The target is an addiction module antidote protein from Bdellovibrionales. Its site is largely helical, with a hydrophobic patch beside an acidic loop. The binder is an antibody Fv.

Target sequence: MEQNKATKSYREGLIDRLRVSEELQLEHLSSALEDDMPDVFLLALRDVVEARGLARFAEEADLNREHLYRILSKDGNPKLDSFFKILKALGFSLSLKKAA

Starting design: VH: QVQLVQSGSELKKPGASVKVSCKASGYTFDVQIINWVRQAPGQGLEWMGWIWVPHDYITYAQGFTGRFVFSLDTSVSTAYLQISSLKAEDTAVYYCARKDYYLDSSSGELKGKLVWGQGTTVTVSS VL: DIQMTQSPSTLSASVGDRVTITCRASQSISYKLAWYQQKPGKAPKLLIYKASILESGVPSRFSGSGSGTEFTLTISSLQPDDFATYYCQQTGNRPYTFGQGTKLEIK

The two are predicted to dock like this:
Amino acid sequence: MEQNKATKSYREGLIDRLRVSEELQLEHLSSALEDDMPDVFLLALRDVVEARGLARFAEEADLNREHLYRILSKDGNPKLDSFFKILKALGFSLSLKKAA
Amino acid sequence: QVQLVQSGSELKKPGASVKVSCKASGYTFDVQIINWVRQAPGQGLEWMGWIWVPHDYITYAQGFTGRFVFSLDTSVSTAYLQISSLKAEDTAVYYCARKDYYLDSSSGELKGKLVWGQGTTVTVSS
Amino acid sequence: DIQMTQSPSTLSASVGDRVTITCRASQSISYKLAWYQQKPGKAPKLLIYKASILESGVPSRFSGSGSGTEFTLTISSLQPDDFATYYCQQTGNRPYTFGQGTKLEIK
Repeated sequence: MEQNKATKSYREGLIDRLRVSEELQLEHLSSALEDDMPDVFLLALRDVVEARGLARFAEEADLNREHLYRILSKDGNPKLDSFFKILKALGFSLSLKKAA
Repeated sequence: QVQLVQSGSELKKPGASVKVSCKASGYTFDVQIINWVRQAPGQGLEWMGWIWVPHDYITYAQGFTGRFVFSLDTSVSTAYLQISSLKAEDTAVYYCARKDYYLDSSSGELKGKLVWGQGTTVTVSS
Repeated sequence: DIQMTQSPSTLSASVGDRVTITCRASQSISYKLAWYQQKPGKAPKLLIYKASILESGVPSRFSGSGSGTEFTLTISSLQPDDFATYYCQQTGNRPYTFGQGTKLEIK
């Protein structure tokens, strides 16, 4: 399903805002985690990666650029290794919290 | 803090259309999921679906995949529910809802609080 | 779609009573269940999410338990403010369906 023109323009503006705000990057990712929505989370992660600069980020993460774009889609299923490389390049770390 | 203010009540005839608005204030509209919930008179709550603002990524519940359209106007921080070809059974209160994320000072964690609009009554009658 | 069945449909109780409302899912939803309170003419209010986690500002007399397909909302000592309709909602798989509701009435 294709995005309409207005939504595409909005998303490009969001990328610009994400580029200059690490706080917004964390909010974007965190809001996508609340509802157990891996498709939404992968898209949010893609937005943050694009904001950092796709080509430069792919080099820093030691991942192929086209592979990176493919695995960060709503139908993507990144290998755990690739996922950790992405988080490391973003400067994020994981911690586990026991659910209720 | 986020507030959701919905448009006023609507009285419509069968076959008409209606567009319910849900305007956000307090925080940026950018990154949020907007849920739509219906409640027919004297009935329970019914999840209609959601729209995720950044990607115009829409999920409709079964039964809402036809005449019901979610949309956005981010320039005015507003989400919309449009219902076309209105039927008597569309008579209901329509709610929008989203989470308002905040940094919890005691734990240092980002937490969400669910915020509801006040509801918009749509009445469809001859 | 996952069907959510609440019981009872109506519950009569007195102030001070311990009340329990149940919600059954047609298939496992793990811990992904929310409880809402709704009073006439008002929007629903979230009480509990992820089956047992109390929403900020909700009194501690409310509690939730369960996992998989069986869930309960308990009010340990009923207060006058608690007479309302209660809904469960599964939040594990889209569409996020609600239960039919339980009306809690004063006896």

The structures and effects described here are all predictions of a model, untested by experiment. Numbering is sequential along each chain, and binder residues are marked heavy or light.

At the start, heavy CDR-H2 covers target V40, L43 and A44, while heavy K99 and light R94 pair with target E34 and D39. Each trial edits the best design so far, called the incumbent, and edits carry forward only if they improve on it.

Trial 1 combines heavy D30G, V31I and D56G. Heavy D30 touches target Y10 and L14 and forms a salt bridge with R17, heavy V31 rests on target E27 and H28, and heavy D56 hydrogen-bonds to target N4 and T7. Predicted affinity is compromised. The isoleucine shifts to target S31 and A32, and both glycines merely graze the surface. Removing two side chains may loosen the loops, but no edit is isolated.

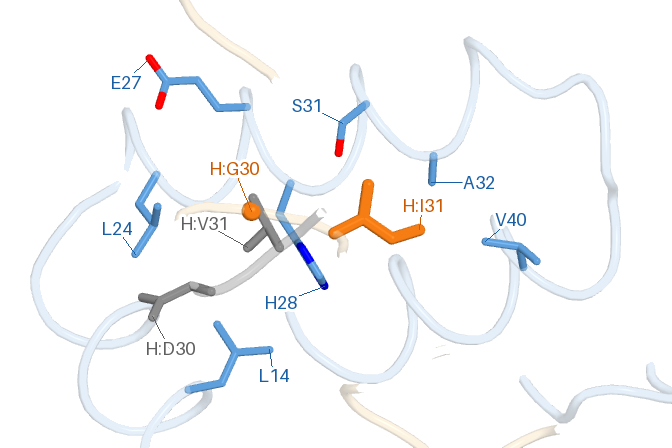
Heavy V31I and D30G near target L14, E27, H28 and S31, with old side chains gray, new ones orange and target residues blue. In every panel, a dashed line is a polar contact in that particular model; the discussion ignores those that don't recur across predictions.

Trial 2 makes heavy H55Q, replacing a histidine that lies against target R11 and L43 and hydrogen-bonds to D47. By the model's reckoning, the variant is a weaker binder than the incumbent. Glutamine still reaches target L43 and D47 but loses R11. Since the hydrogen bond survives, the flat ring probably supplies packing that a flexible amide cannot.

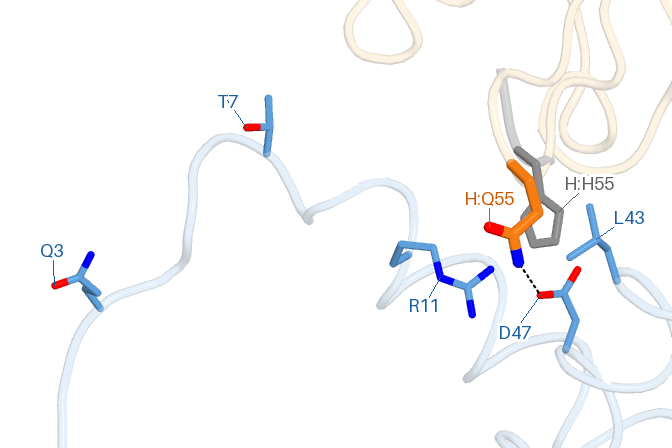
Heavy H55Q with target R11, L43 and D47.

Trial 3 pairs heavy D30L, at the salt bridge to target R17, with heavy Y57W. The tyrosine hydrogen-bonds to target D39 and touches V40 and K74. Predicted binding is about the same. Leucine lies against target L14 and R17, while tryptophan trades the hydrogen bond for contact with target L43. New packing may offset the lost polar bonds.

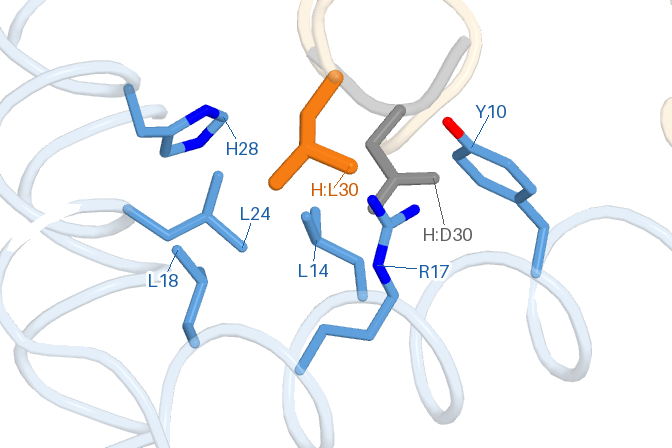
Heavy D30L with target Y10, L14 and R17.

Trial 4 makes heavy V31I, heavy L110I and light K50Q. The valine touches target E27 and H28, the leucine touches target S30, and the lysine has no steady partner. Against the incumbent, these edits are predicted to leave binding essentially unchanged. Heavy I110 spreads over target E27, S30 and S31, but heavy I31 keeps only target H28, and heavy K99 loses its salt bridge. Gains and losses may cancel.

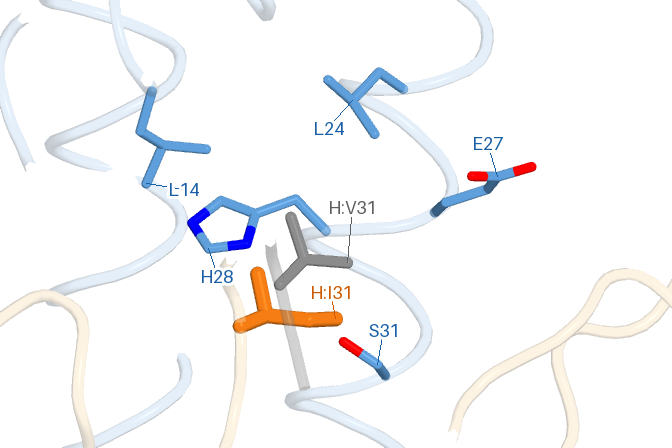
Heavy V31I with target E27, H28 and S31.

Trial 5 makes heavy W50M, where tryptophan rests on target V40. Compared with the incumbent, the variant shows no clear change in computed affinity. Methionine settles against target M37 instead, suggesting that either hydrophobic side chain can serve here.

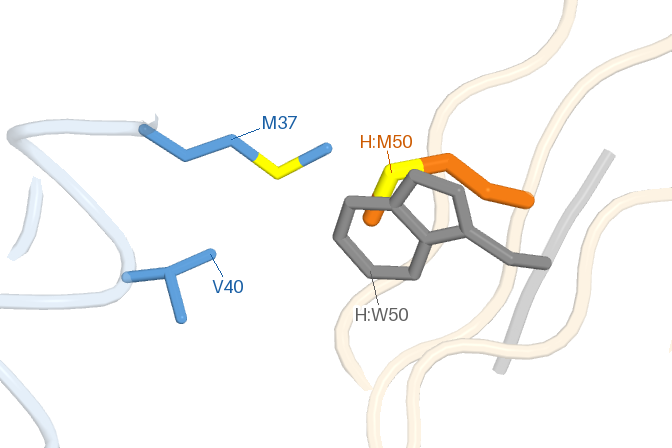
Heavy W50M with target M37 and V40.

Trial 6 combines heavy H55Y, heavy D56E and light K32R. The histidine contacts target R11, L43 and D47, the aspartate bonds to target N4 and T7, and the lysine brushes target D36. Predicted affinity is roughly unaltered. Tyrosine keeps all three partners and hydrogen-bonds to target R11 and D47, glutamate loses the aspartate's bonds, and arginine pairs with target D36. This fits a preference for a polar ring at heavy 55, although the edits could mask one another.

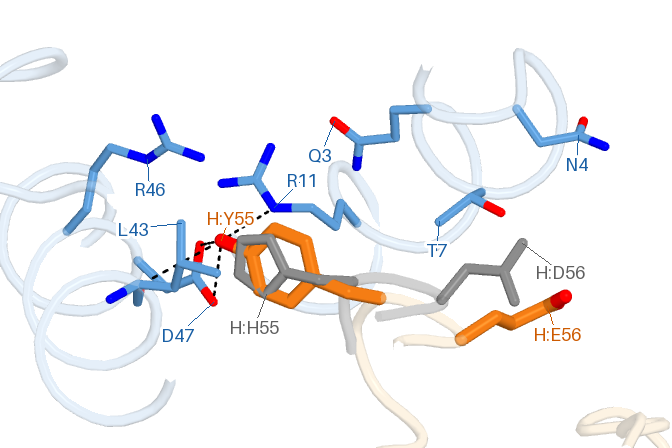
Heavy H55Y and D56E with target T7, R11, L43 and D47.

Trial 7 makes heavy D56S and light R94Y, replacing the aspartate bonded to target N4 and T7 and the arginine paired with target D39. The model rates this variant a weaker binder than the incumbent. It yields no reliable bound structure, so new contacts cannot be read. Losing a positive charge beside the acidic loop is one possible cause.

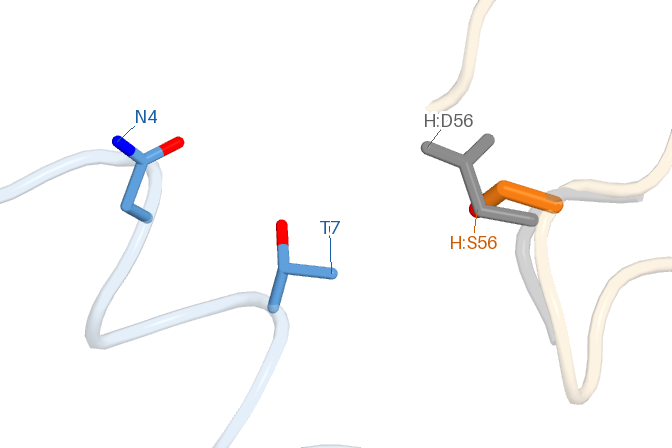
Heavy D56S with target N4 and T7.

Trial 8 makes heavy K99R in CDR-H3, where lysine forms a salt bridge with target E34. Predicted binding after the edit is stronger, and the variant becomes the incumbent. The arginine has no steady target contact, while light K50 takes over target E34. The benefit may be indirect, since exchanging one salt bridge for another does not itself explain it.

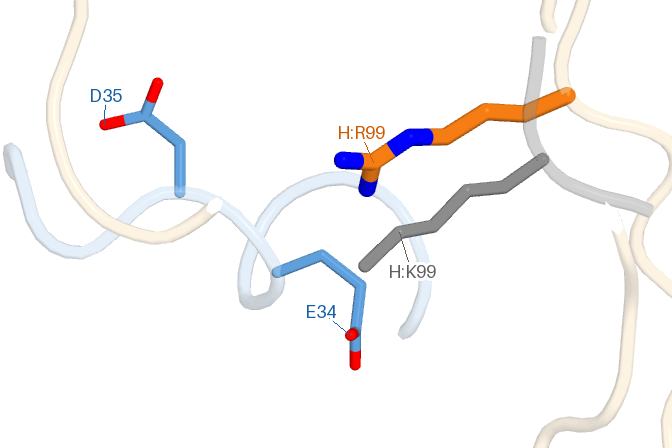
Heavy K99R with target E34 and D35.

Trial 9 combines heavy H55T, heavy L103Q and light Y31V. The histidine contacts target R11, L43 and D47, the leucine target E27, and the tyrosine target A99. Against the incumbent, the edits are predicted to make a far poorer binder. No dependable pose emerges. Loss of the ring at heavy 55 is a plausible contributor, as with glutamine, but three packing residues change together.

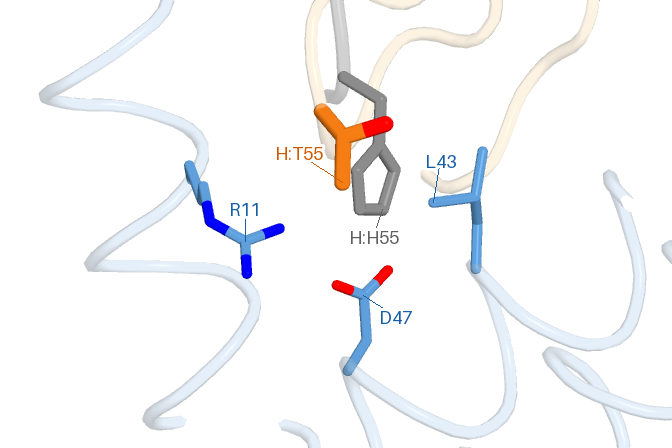
Heavy H55T with target R11, L43 and D47.

Trial 10 makes heavy W52I, light G92Y and light R94H. The tryptophan covers target H28, V40, L43 and A44, the glycine grazes target D36, and the arginine now pairs with target D35 and D39. The variant shows a large loss of computed affinity relative to the incumbent. The model cannot place it confidently. Disturbing either the hydrophobic patch or the charge pairs could be responsible.

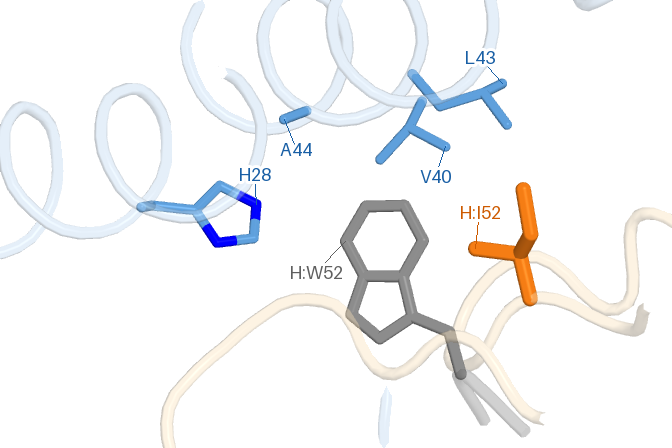
Heavy W52I with target H28, V40, L43 and A44.

Trial 11 makes heavy W52T alone, replacing the same tryptophan over the hydrophobic patch. Predicted affinity is severely compromised. Again the pose is uncertain, but here the loss belongs to one edit. Small, polar threonine probably cannot cover the surface that the aromatic ring buries.

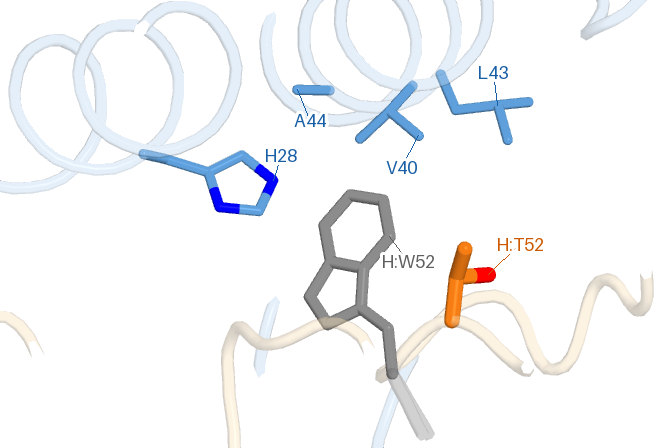
Heavy W52T with target H28, V40, L43 and A44.

Trial 12 pairs heavy Y57L with light N93T. The tyrosine bonds to target D39 and lies against V40, L43 and K74, while the asparagine brushes target M37. By the model's reckoning, the variant is a stronger binder, and both edits join heavy K99R in the incumbent. Leucine only skims the tyrosine's partners, threonine hydrogen-bonds to target D36, and heavy L110 reaches target E34. A better hold on the acidic loop may explain the gain, though neither edit is tested alone.

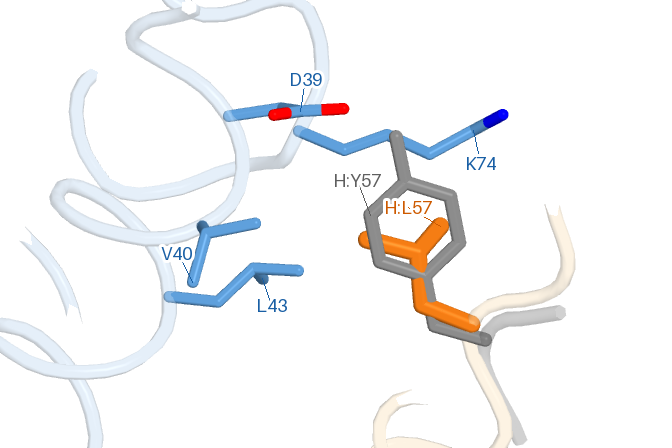
Heavy Y57L with target D39, V40, L43 and K74.

Trial 13 combines heavy L103Y, light R94K and light Y96L. The leucine sits against target L26 and E27, the arginine bridges target D35 and D39, and the tyrosine hydrogen-bonds to target D35. Modelled binding is much weaker. Heavy Y103 finds no steady partner, and both light positions release target D35, although lysine keeps the bridge to target D39. Backbone bonds to target E34 and D36 also disappear, suggesting that the polar contacts around this loop support one another.

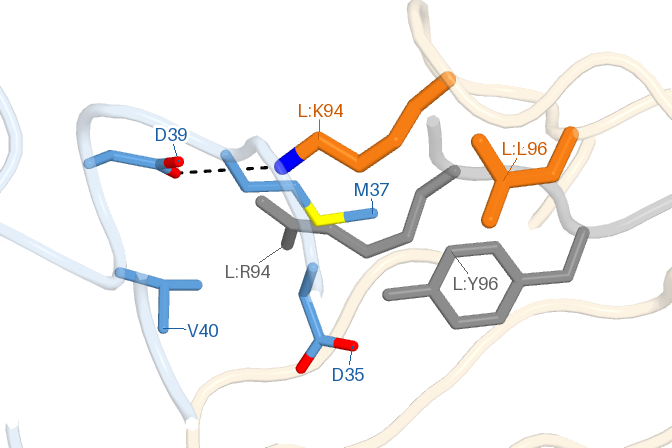
Light R94K and Y96L with target D35, M37 and D39.

Trial 14 makes heavy W52Y, where tryptophan now contacts target V40, L43 and A44. Against the incumbent, the edit is predicted to leave binding about the same. Tyrosine retains only target V40. Given the result with threonine, an aromatic ring seems to matter more than tryptophan's full reach.

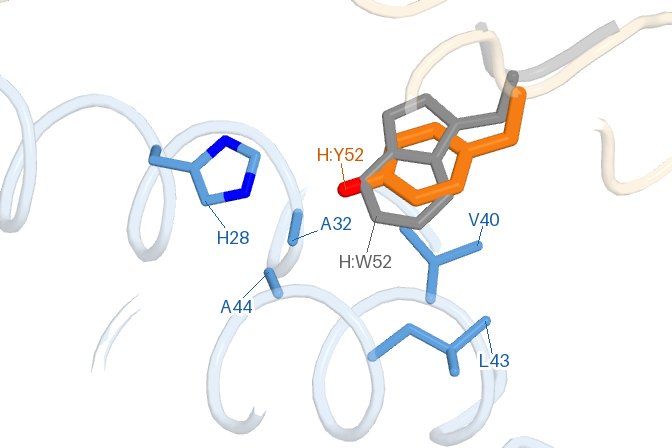
Heavy W52Y with target V40, L43 and A44.

Trial 15 pairs heavy W52M, on that same patch, with light K50H, at the salt bridge to target E34. Compared with the incumbent, the variant shows a large loss of predicted affinity. Its placement is unreliable. Flexible methionine may be a poor substitute for a ring, and mostly neutral histidine a poor partner for glutamate, but their shares cannot be separated.

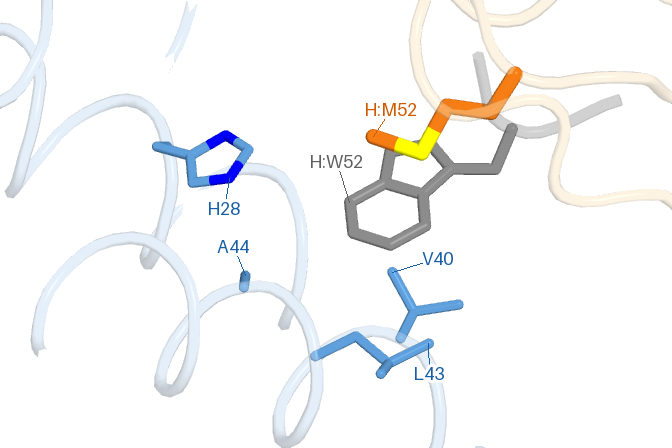
Heavy W52M, laid onto the incumbent's pose, with target V40, L43 and A44.

Trial 16 makes heavy W52Y with light S30D. The tryptophan covers target V40, L43 and A44, and the serine grazes target A99. Predicted affinity is sharply reduced. Tyrosine keeps target V40 and L43, aspartate has no steady contact, and light K32, G92 and T93 lose their hydrogen bonds to target E34 and D36. Because heavy W52Y alone is neutral, light S30D is implicated, at least in this pairing. Its charge may push the light chain away from the acidic loop.

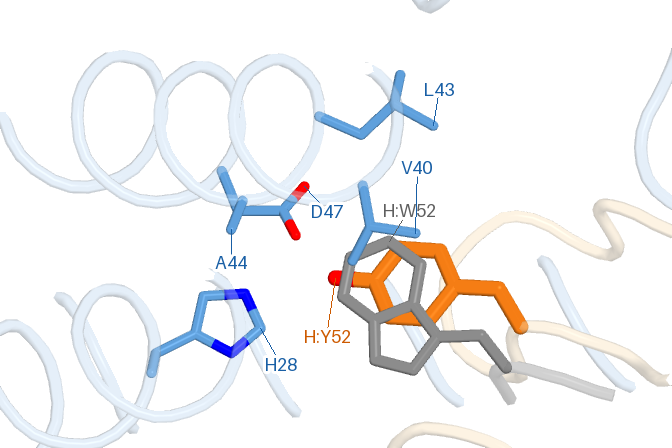
Heavy W52Y with target H28, V40, L43 and D47.

Trial 17 combines heavy W52Y, heavy L114D and light T91D. The tryptophan lies on the hydrophobic patch, the leucine has no steady target contact, and the threonine brushes target E34. The model rates this variant a stronger binder than the incumbent, and all three edits carry forward. Tyrosine rests on target V40, neither aspartate gains a partner, and heavy Y101 adds a backbone hydrogen bond to target S31 as heavy L110 leaves it. Trial 14 suggests that one or both aspartates contribute, but the contacts do not show how.

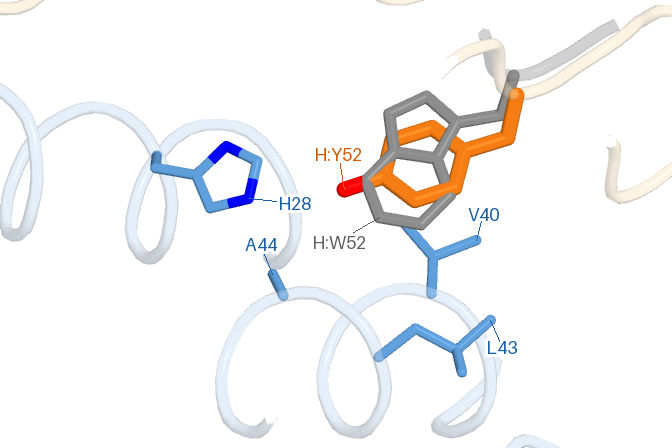
Heavy W52Y with target H28, V40, L43 and A44.

Trial 18 makes heavy Y52I and Y102T. The first tyrosine rests on target V40, and the second just reaches target E27. Against the incumbent, the edits are predicted to make a far poorer binder. No trustworthy pose results. The second edit may contribute, but the loss matches every other removal of the ring at heavy 52.

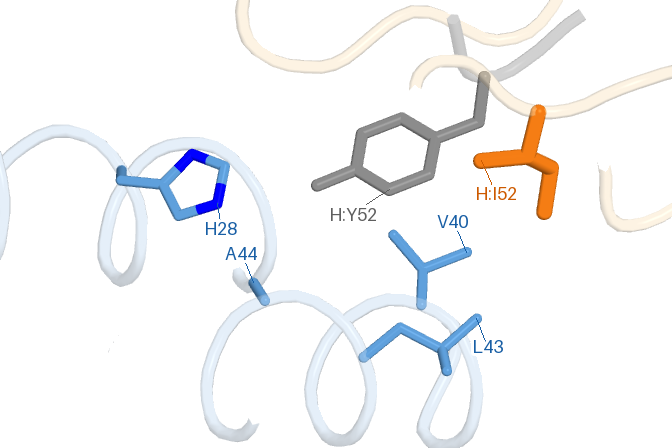
Heavy Y52I with target H28, V40, L43 and A44.

The best design overall comes from trial 17. It carries heavy W52Y, Y57L, K99R and L114D with light T91D and N93T, and it is predicted to bind far better than the start, with a confidently modelled interface.

Final design: VH: QVQLVQSGSELKKPGASVKVSCKASGYTFDVQIINWVRQAPGQGLEWMGWIYVPHDLITYAQGFTGRFVFSLDTSVSTAYLQISSLKAEDTAVYYCARRDYYLDSSSGELKGKDVWGQGTTVTVSS VL: DIQMTQSPSTLSASVGDRVTITCRASQSISYKLAWYQQKPGKAPKLLIYKASILESGVPSRFSGSGSGTEFTLTISSLQPDDFATYYCQQDGTRPYTFGQGTKLEIK

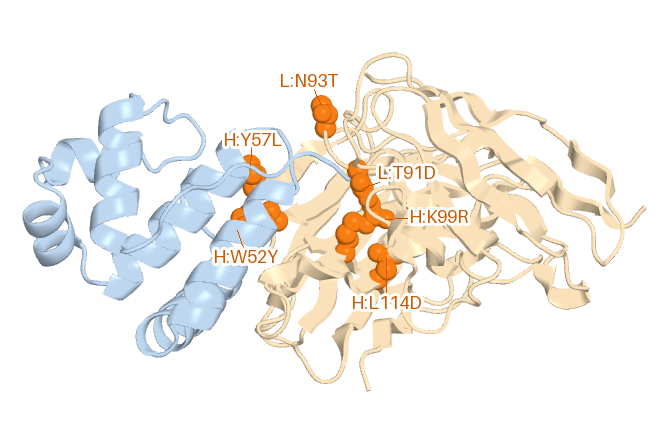
The final complex, with the target pale blue, the binder pale orange and side chains that differ from the start as orange spheres.

On the helices, the predictions favor two rings in heavy CDR-H2. Heavy 52 wants tryptophan or tyrosine over target V40. Heavy 55 suits a hydrogen-bonding ring, histidine or perhaps tyrosine, among target R11, L43 and D47. Heavy V53 and P54 add packing on target Y10, and heavy L103 on target L26 and E27, while heavy 30, 50 and 57 appear to accept hydrophobic substitutes.

Along the acidic stretch from target E34 to D39, the predictions favor positive charges and hydrogen-bond donors from the light chain. Light K50 pairs with target E34, light K32 and T93 hold target D36, light Y96 bonds to target D35, and light R94 spans target D35 and D39.

The changes to avoid are nonaromatic residues at heavy 52 or 55 and aspartate at light 30, although acid is not excluded everywhere, as light D91 shows. Replacing light R94 also looks risky, but that evidence comes only from combined edits. Positions with little direct contact remain worth varying, since arginine at heavy 99 improves predicted binding without a steady target partner of its own.